User: How does an antibody grip a surface that mixes acidic, basic and oily side chains, when burying an unpaired charge is costly? The target is NrdH-redoxin from a gammaproteobacterium.

Target: MRLIRFVLGRIILLVNWLTLPKGLERSEEAQRVVDEKLQDYRLYELTACPFCVRVRRECVRLSLPITRCNVSDPAVKAELEAGGGQFQVPCLRIARADDADEWLYESAEIVAYLRQQFLPQDMASSS

Starting Fv: VH: EVKLLESGPGLVAPSESLSITCTISGFSLKNRRVSWIRQPPGKGLEWLGVIYRMGFATFNSLFKSRLSITRDNSKSQVFLEMDSLQTDDTAMYYCAKSDGKDTLAYWGQGTSVTVSS VL: EIVMTQSPKFMSTSIGDRVNITCKATQNVENFLTWYQQKPGQSPQALIFLASKRFTGVPARFTGSGSGTDFTLTINNVKSEDLADYFCLQNDLMTLTFGSGTKLEIK

Expert: It has to repay the water it displaces with matched charges and close packing. No binder here has been made or tested; structures and binding effects alike are predictions. Binder residues are marked HC or LC, for heavy or light chain, and numbered sequentially; unmarked residues are the target's. The template is the best design so far.

User: HC Tyr52 rests on target Glu109 and Ala112, and LC Phe32 on Phe51 and Arg54. What is HC Y52N with LC F32H likely to do to binding?

Expert: Likely diminish it greatly. No reliable pose emerges. Both replacements are smaller and more polar, so lost packing is plausible at either site.

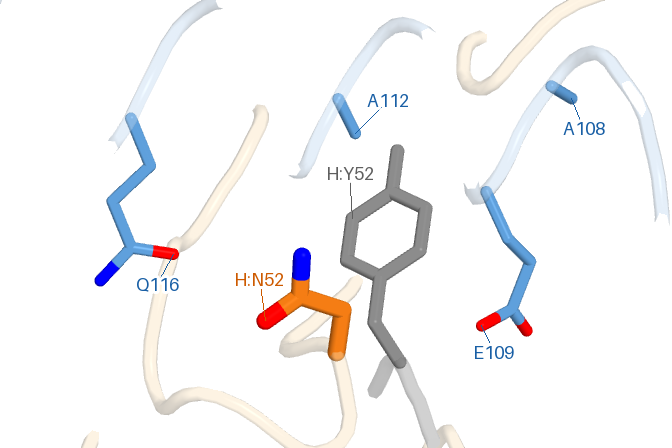
HC Y52N near target Glu109 and Ala112, with the old side chain gray, the new one orange and target residues blue. Each close-up shows one of several predicted models, with close polar atoms joined by dashes; a bond that most other predictions lack is treated as absent in the text.

User: HC Phe56, in CDR-H2, lies against target Ala112, Tyr113 and Gln116. Does F56R make the binder stickier?

Expert: No, it is predicted to be far less sticky. The model cannot place it convincingly. A flexible, charged chain probably covers this helix face poorly compared with a ring.

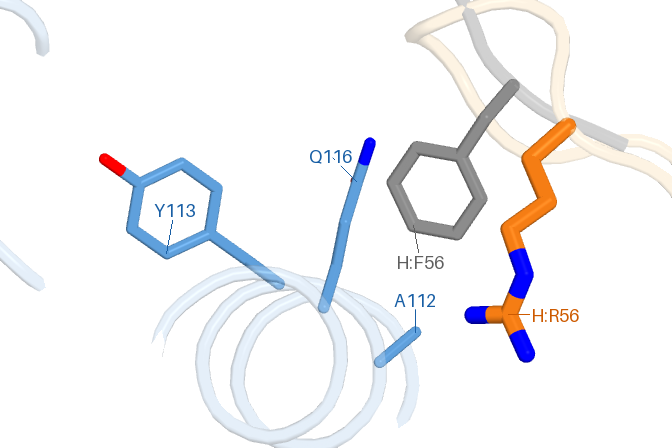
HC F56R beside target Ala112, Tyr113 and Gln116.

User: HC Met54 touches target Glu102, Leu104 and Tyr113. Would M54I make the binder better?

Expert: Probably not; it looks much worse, with no dependable pose. Isoleucine is also oily, but branches near the backbone and may lack methionine's reach.

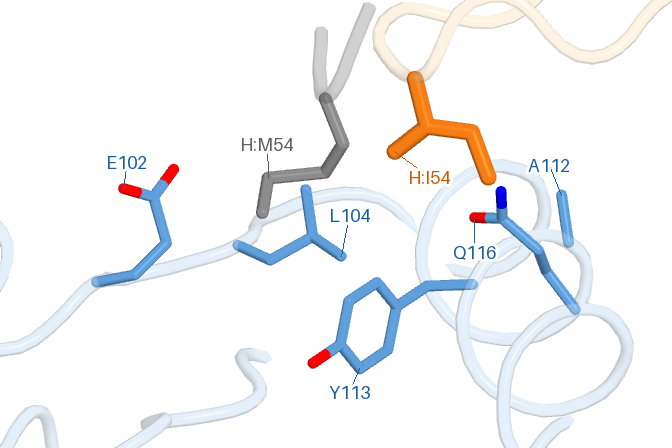
HC M54I near target Glu102, Leu104 and Tyr113.

User: With HC Y52R/F56V, replacing both rings that flank target Ala112, is binding tightened or loosened?

Expert: Greatly loosened, by the look of it. The pose is uncertain, and although losing aromatic cover could explain that, the two changes cannot be separated.

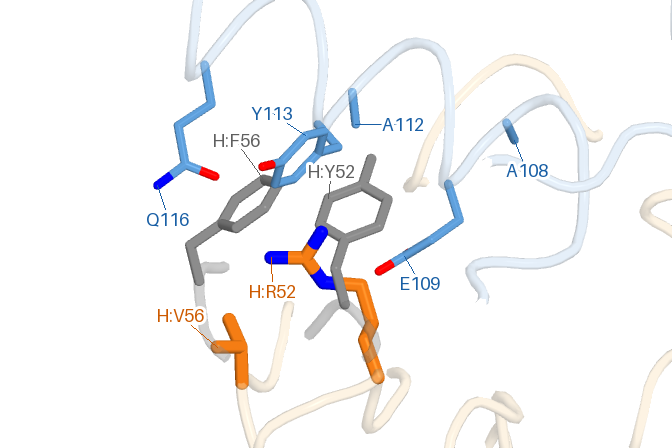
HC Y52R/F56V around target Glu109, Ala112 and Tyr113.

User: HC Gly100, in CDR-H3, grazes target Gln88 and Glu106. How should the G100Q variant rank?

Expert: About level in predicted binding, so the template stays. The glutamine packs against Gln88, but HC Arg32 loses its salt bridge to Glu106 and HC Asp102 its hydrogen bond to the Ala108 backbone. Gain and losses may cancel.

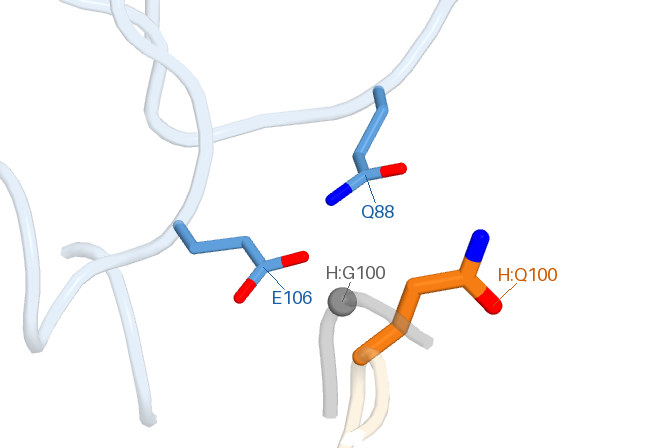
HC G100Q beside target Gln88 and Glu106.

User: In CDR-L3, LC Asn91 makes a backbone hydrogen bond to target Arg54, and LC Leu93 touches Arg54, Ala108 and Val111. Explain what N91D/L93D does.

Expert: It enhances predicted binding and becomes the template. LC Asp91 keeps the hydrogen bond and adds a salt bridge to Arg54, while LC Asp93 trades packing for a bridge to Arg115. Acids seem to suit this basic edge, though their separate contributions are unknown.

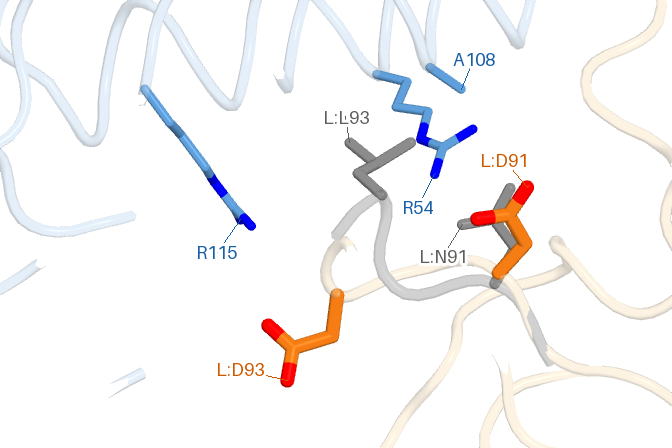
LC N91D/L93D near target Arg54 and Arg115, with the old binder laid onto the new pose.

User: HC Arg53 pairs with target Glu102, packs against Leu104 and makes a backbone hydrogen bond to Glu109; HC Tyr52 covers Glu109 and Ala112. What is Y52L/R53T likely to do?

Expert: Likely diminish binding sharply. No trustworthy pose remains, perhaps because a ring and a charge pair vanish together.

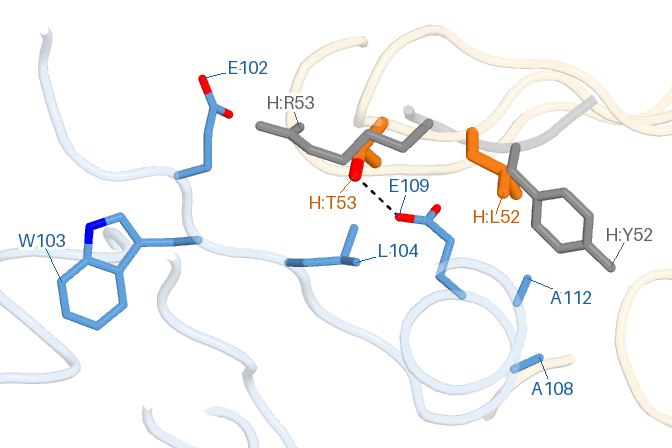
HC Y52L/R53T near target Glu102, Leu104, Glu109 and Ala112.

User: HC Arg32, in CDR-H1, leans on target Glu106 and forms a salt bridge with it. Does R32Q make the binder stickier?

Expert: No, less sticky in the model. The glutamine only brushes Glu109, where HC Arg33 swaps a backbone hydrogen bond for a salt bridge. Positive charge probably helps near these acids, even if that particular Glu106 bridge is dispensable.

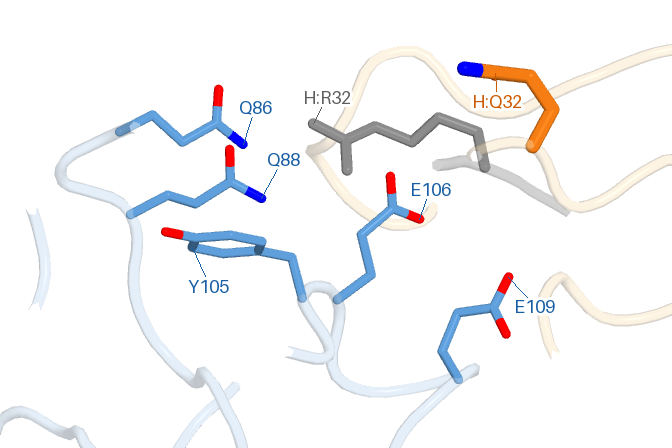
HC R32Q near target Glu106 and Glu109.

User: LC Asp92 hardly reaches target Arg54. Would D92Y make the binder better?

Expert: Probably, yes, and it becomes the template. The tyrosine also just skims Arg54, so its own contacts don't explain the gain. A resettled CDR-H3 might: HC Lys101 and HC Asp102 gain backbone hydrogen bonds to Glu106, although HC Asp99 nears that like charge and HC Arg32 loses its bridge.

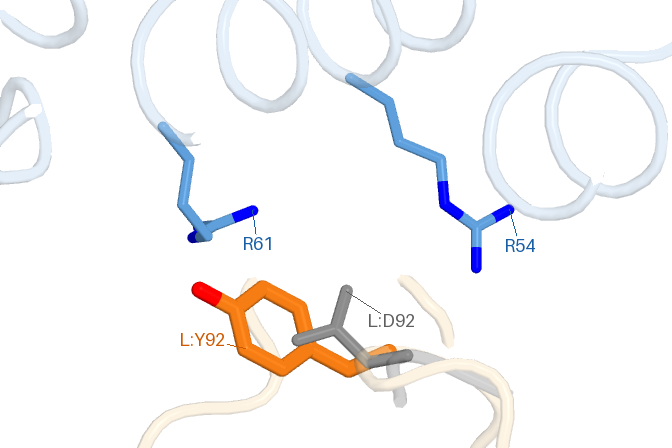
LC D92Y near target Arg54 and Arg61.

User: HC Lys30 has no lasting target contact, while HC Phe56 covers Ala112, Tyr113 and Gln116. With K30R/F56L, is binding tightened or loosened?

Expert: Loosened, by the look of it. HC Arg30 stays clear, the leucine only grazes Ala112 and Gln116, and HC Arg53, HC Met54 and LC Met94 each lose some packing. The missing ring is the likelier cause, though it isn't isolated.

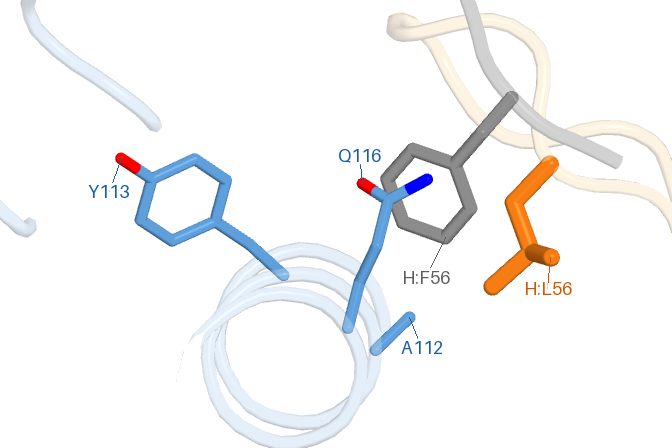
HC F56L beside target Ala112, Tyr113 and Gln116.

User: HC Arg33 bridges to target Glu106 and touches Glu109, HC Gly100 makes backbone hydrogen bonds to Gln88 and Glu106, and LC Glu30 pairs with Arg57. How should HC R33Y/G100D with LC E30H rank?

Expert: Far below the template in predicted binding, without a credible pose. Removing two charge pairs or adding an acid beside Glu106 could each contribute.

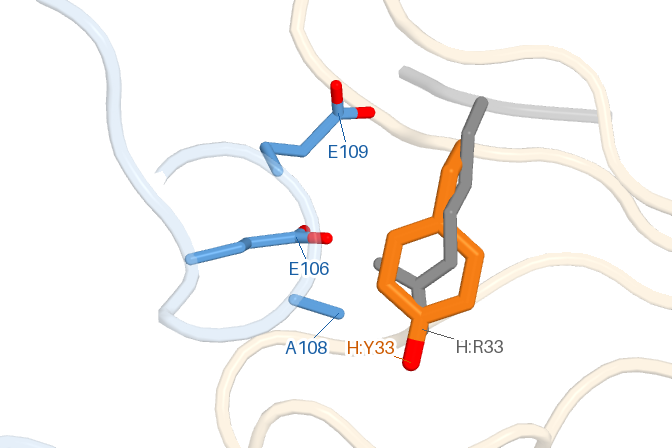
HC R33Y near target Glu106, Ala108 and Glu109.

User: HC Arg53 still contacts target Glu102, Leu104 and Glu109. Explain what R53S does.

Expert: It impairs predicted binding. Serine keeps the backbone bond to Glu109 and adds another hydrogen bond there, but loses Glu102 and Leu104. HC Arg33 and HC Gly100 also lose their bonds to Glu106. Arginine's length and charge both appear useful.

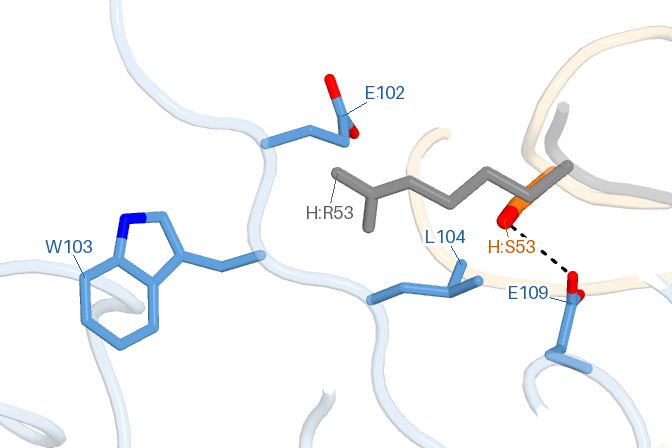
HC R53S near target Glu102, Leu104 and Glu109.

User: What is HC R53L with LC D91P/D93Y likely to do? HC Arg53 pairs with target Glu102 and LC Asp91 with Arg54, while LC Asp93 now only brushes Arg115.

Expert: Likely diminish binding severely. The leucine still packs against Leu104, the proline keeps a backbone bond to Arg54, and the tyrosine grazes Arg54. But both salt bridges disappear, along with two CDR-H3 backbone bonds to Glu106, suggesting that packing cannot replace these polar links.

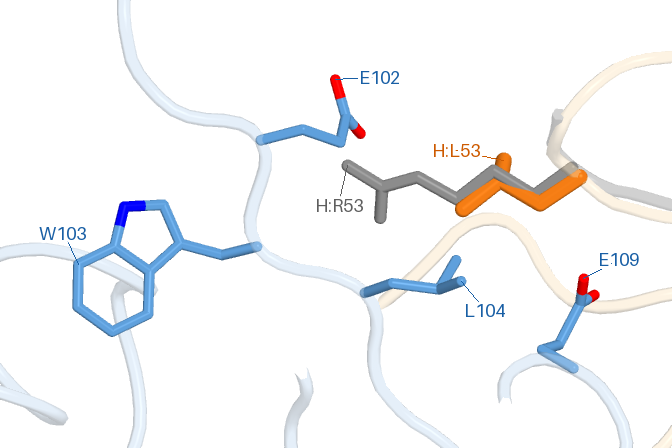
HC R53L near target Glu102, Leu104 and Glu109.

User: HC Gly100 bonds through its backbone to target Gln88 and Glu106. Does G100H make the binder stickier?

Expert: No, it is expected to be less sticky. Histidine scarcely meets either residue, and HC Ser98 and HC Lys101 lose hydrogen bonds to Glu106, though HC Arg33 gains a bridge to Glu109. Since glutamine was tolerated in an earlier template, the rigid ring may be what disturbs the loop.

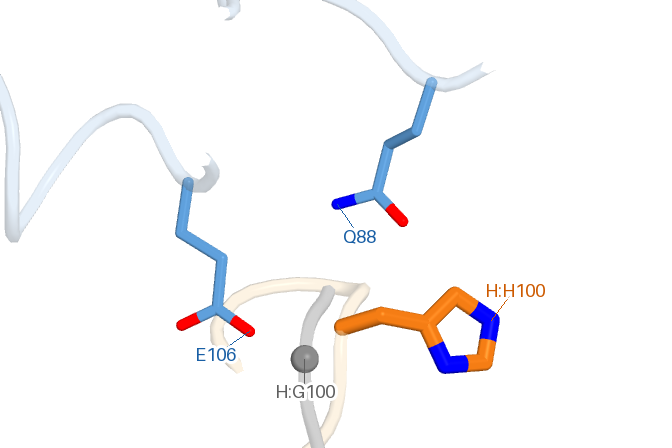
HC G100H beside target Gln88 and Glu106.

User: HC Asp102 bridges to target Arg54, touches Phe51 and hydrogen-bonds to Glu106, Ser107 and Ala108. LC Met94 packs against Ala108, Val111 and Arg115, and HC Lys30 has no steady contact. Would HC K30R/D102E with LC M94L make the binder better?

Expert: Probably, yes; this becomes the template. HC Glu102 keeps Phe51, Glu106 and Ser107, but gives up Arg54 and Ala108 and sits near Glu106's like charge. HC Gly100 loses its Glu106 bond, and HC Arg30 stays clear. LC Leu94 covers Ala108, Val111 and Ala112, perhaps a better oily fit, but the contacts don't clearly explain the gain.

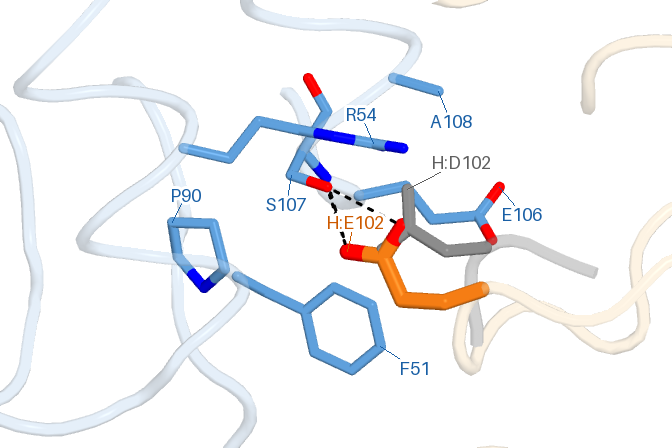
HC D102E among target Phe51, Arg54, Glu106 and Ser107.

User: HC Glu102 holds target Phe51, Glu106 and Ser107, LC Phe32 rests on Phe51, and LC Tyr92 makes a backbone bond to Arg54. With HC E102D and LC F32G/Y92Q, is binding tightened or loosened?

Expert: Much loosened, by the look of it. The aspartate regains the Arg54 bridge and the glutamine keeps the backbone bond, but the glycine has no steady contact. Aspartate served in earlier templates, so I suspect the lost rings, particularly the one against Phe51.

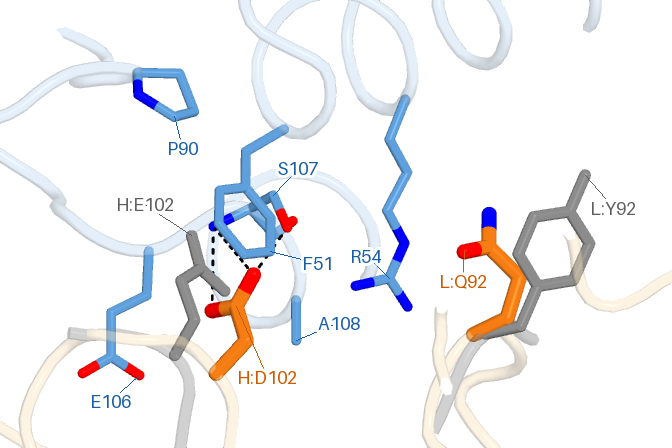
HC E102D and LC Y92Q near target Phe51, Arg54, Glu106 and Ser107.

User: HC Met54 spans target Glu102, Leu104 and Tyr113, while HC Lys101 grazes Gln88 and Glu106. How should M54T/K101N rank?

Expert: Far below the template in predicted binding. The asparagine reaches Phe51 and the Ser107 backbone, but the threonine merely brushes Gln116, and HC Phe56 leaves Ala112 and Tyr113. As with isoleucine, a short branched chain may be unable to hold this patch together.

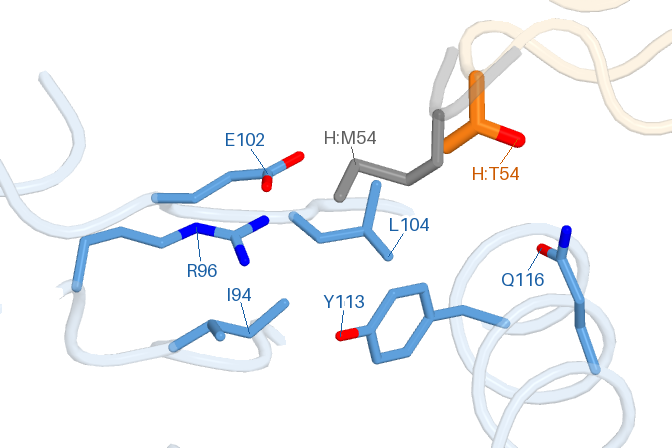
HC M54T near target Leu104, Tyr113 and Gln116.

User: Which design comes out best, and what does this target want?

Expert: The one carrying HC K30R/D102E and LC N91D/D92Y/L93D/M94L, predicted to bind far better than the start, with a confidently modelled interface.

Final Fv: VH: EVKLLESGPGLVAPSESLSITCTISGFSLRNRRVSWIRQPPGKGLEWLGVIYRMGFATFNSLFKSRLSITRDNSKSQVFLEMDSLQTDDTAMYYCAKSDGKETLAYWGQGTSVTVSS VL: EIVMTQSPKFMSTSIGDRVNITCKATQNVENFLTWYQQKPGQSPQALIFLASKRFTGVPARFTGSGSGTDFTLTINNVKSEDLADYFCLQDYDLTLTFGSGTKLEIK

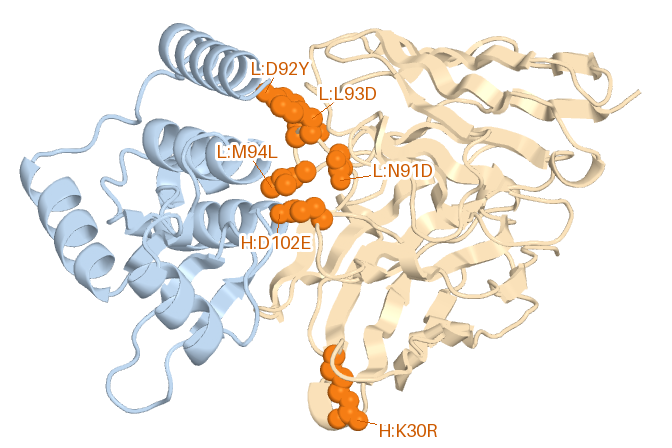
The final complex, with the target pale blue, the binder pale orange and side chains that differ from the start as orange spheres.

The predictions favor an intact CDR-H2: rings at HC 52 and 56 around target Ala112, flexible HC Met54 against Leu104 and Tyr113, and HC Arg53 paired with target Glu102. They favor arginines at HC 32 and 33 near Glu106 and Glu109, and a CDR-H3 with an acid at HC 102 that hydrogen-bonds to Glu106 and Ser107.

On the light chain they favor LC Tyr92 and, with less certainty because these were only changed in groups, LC Phe32 against Phe51, LC Leu94 against Val111, and acids at LC 91 and 93, whose salt bridges do not persist in the final model. They disfavor shrinking the interface rings, branching at HC 54, histidine at HC 100 and removing positive charge opposite the target's glutamates.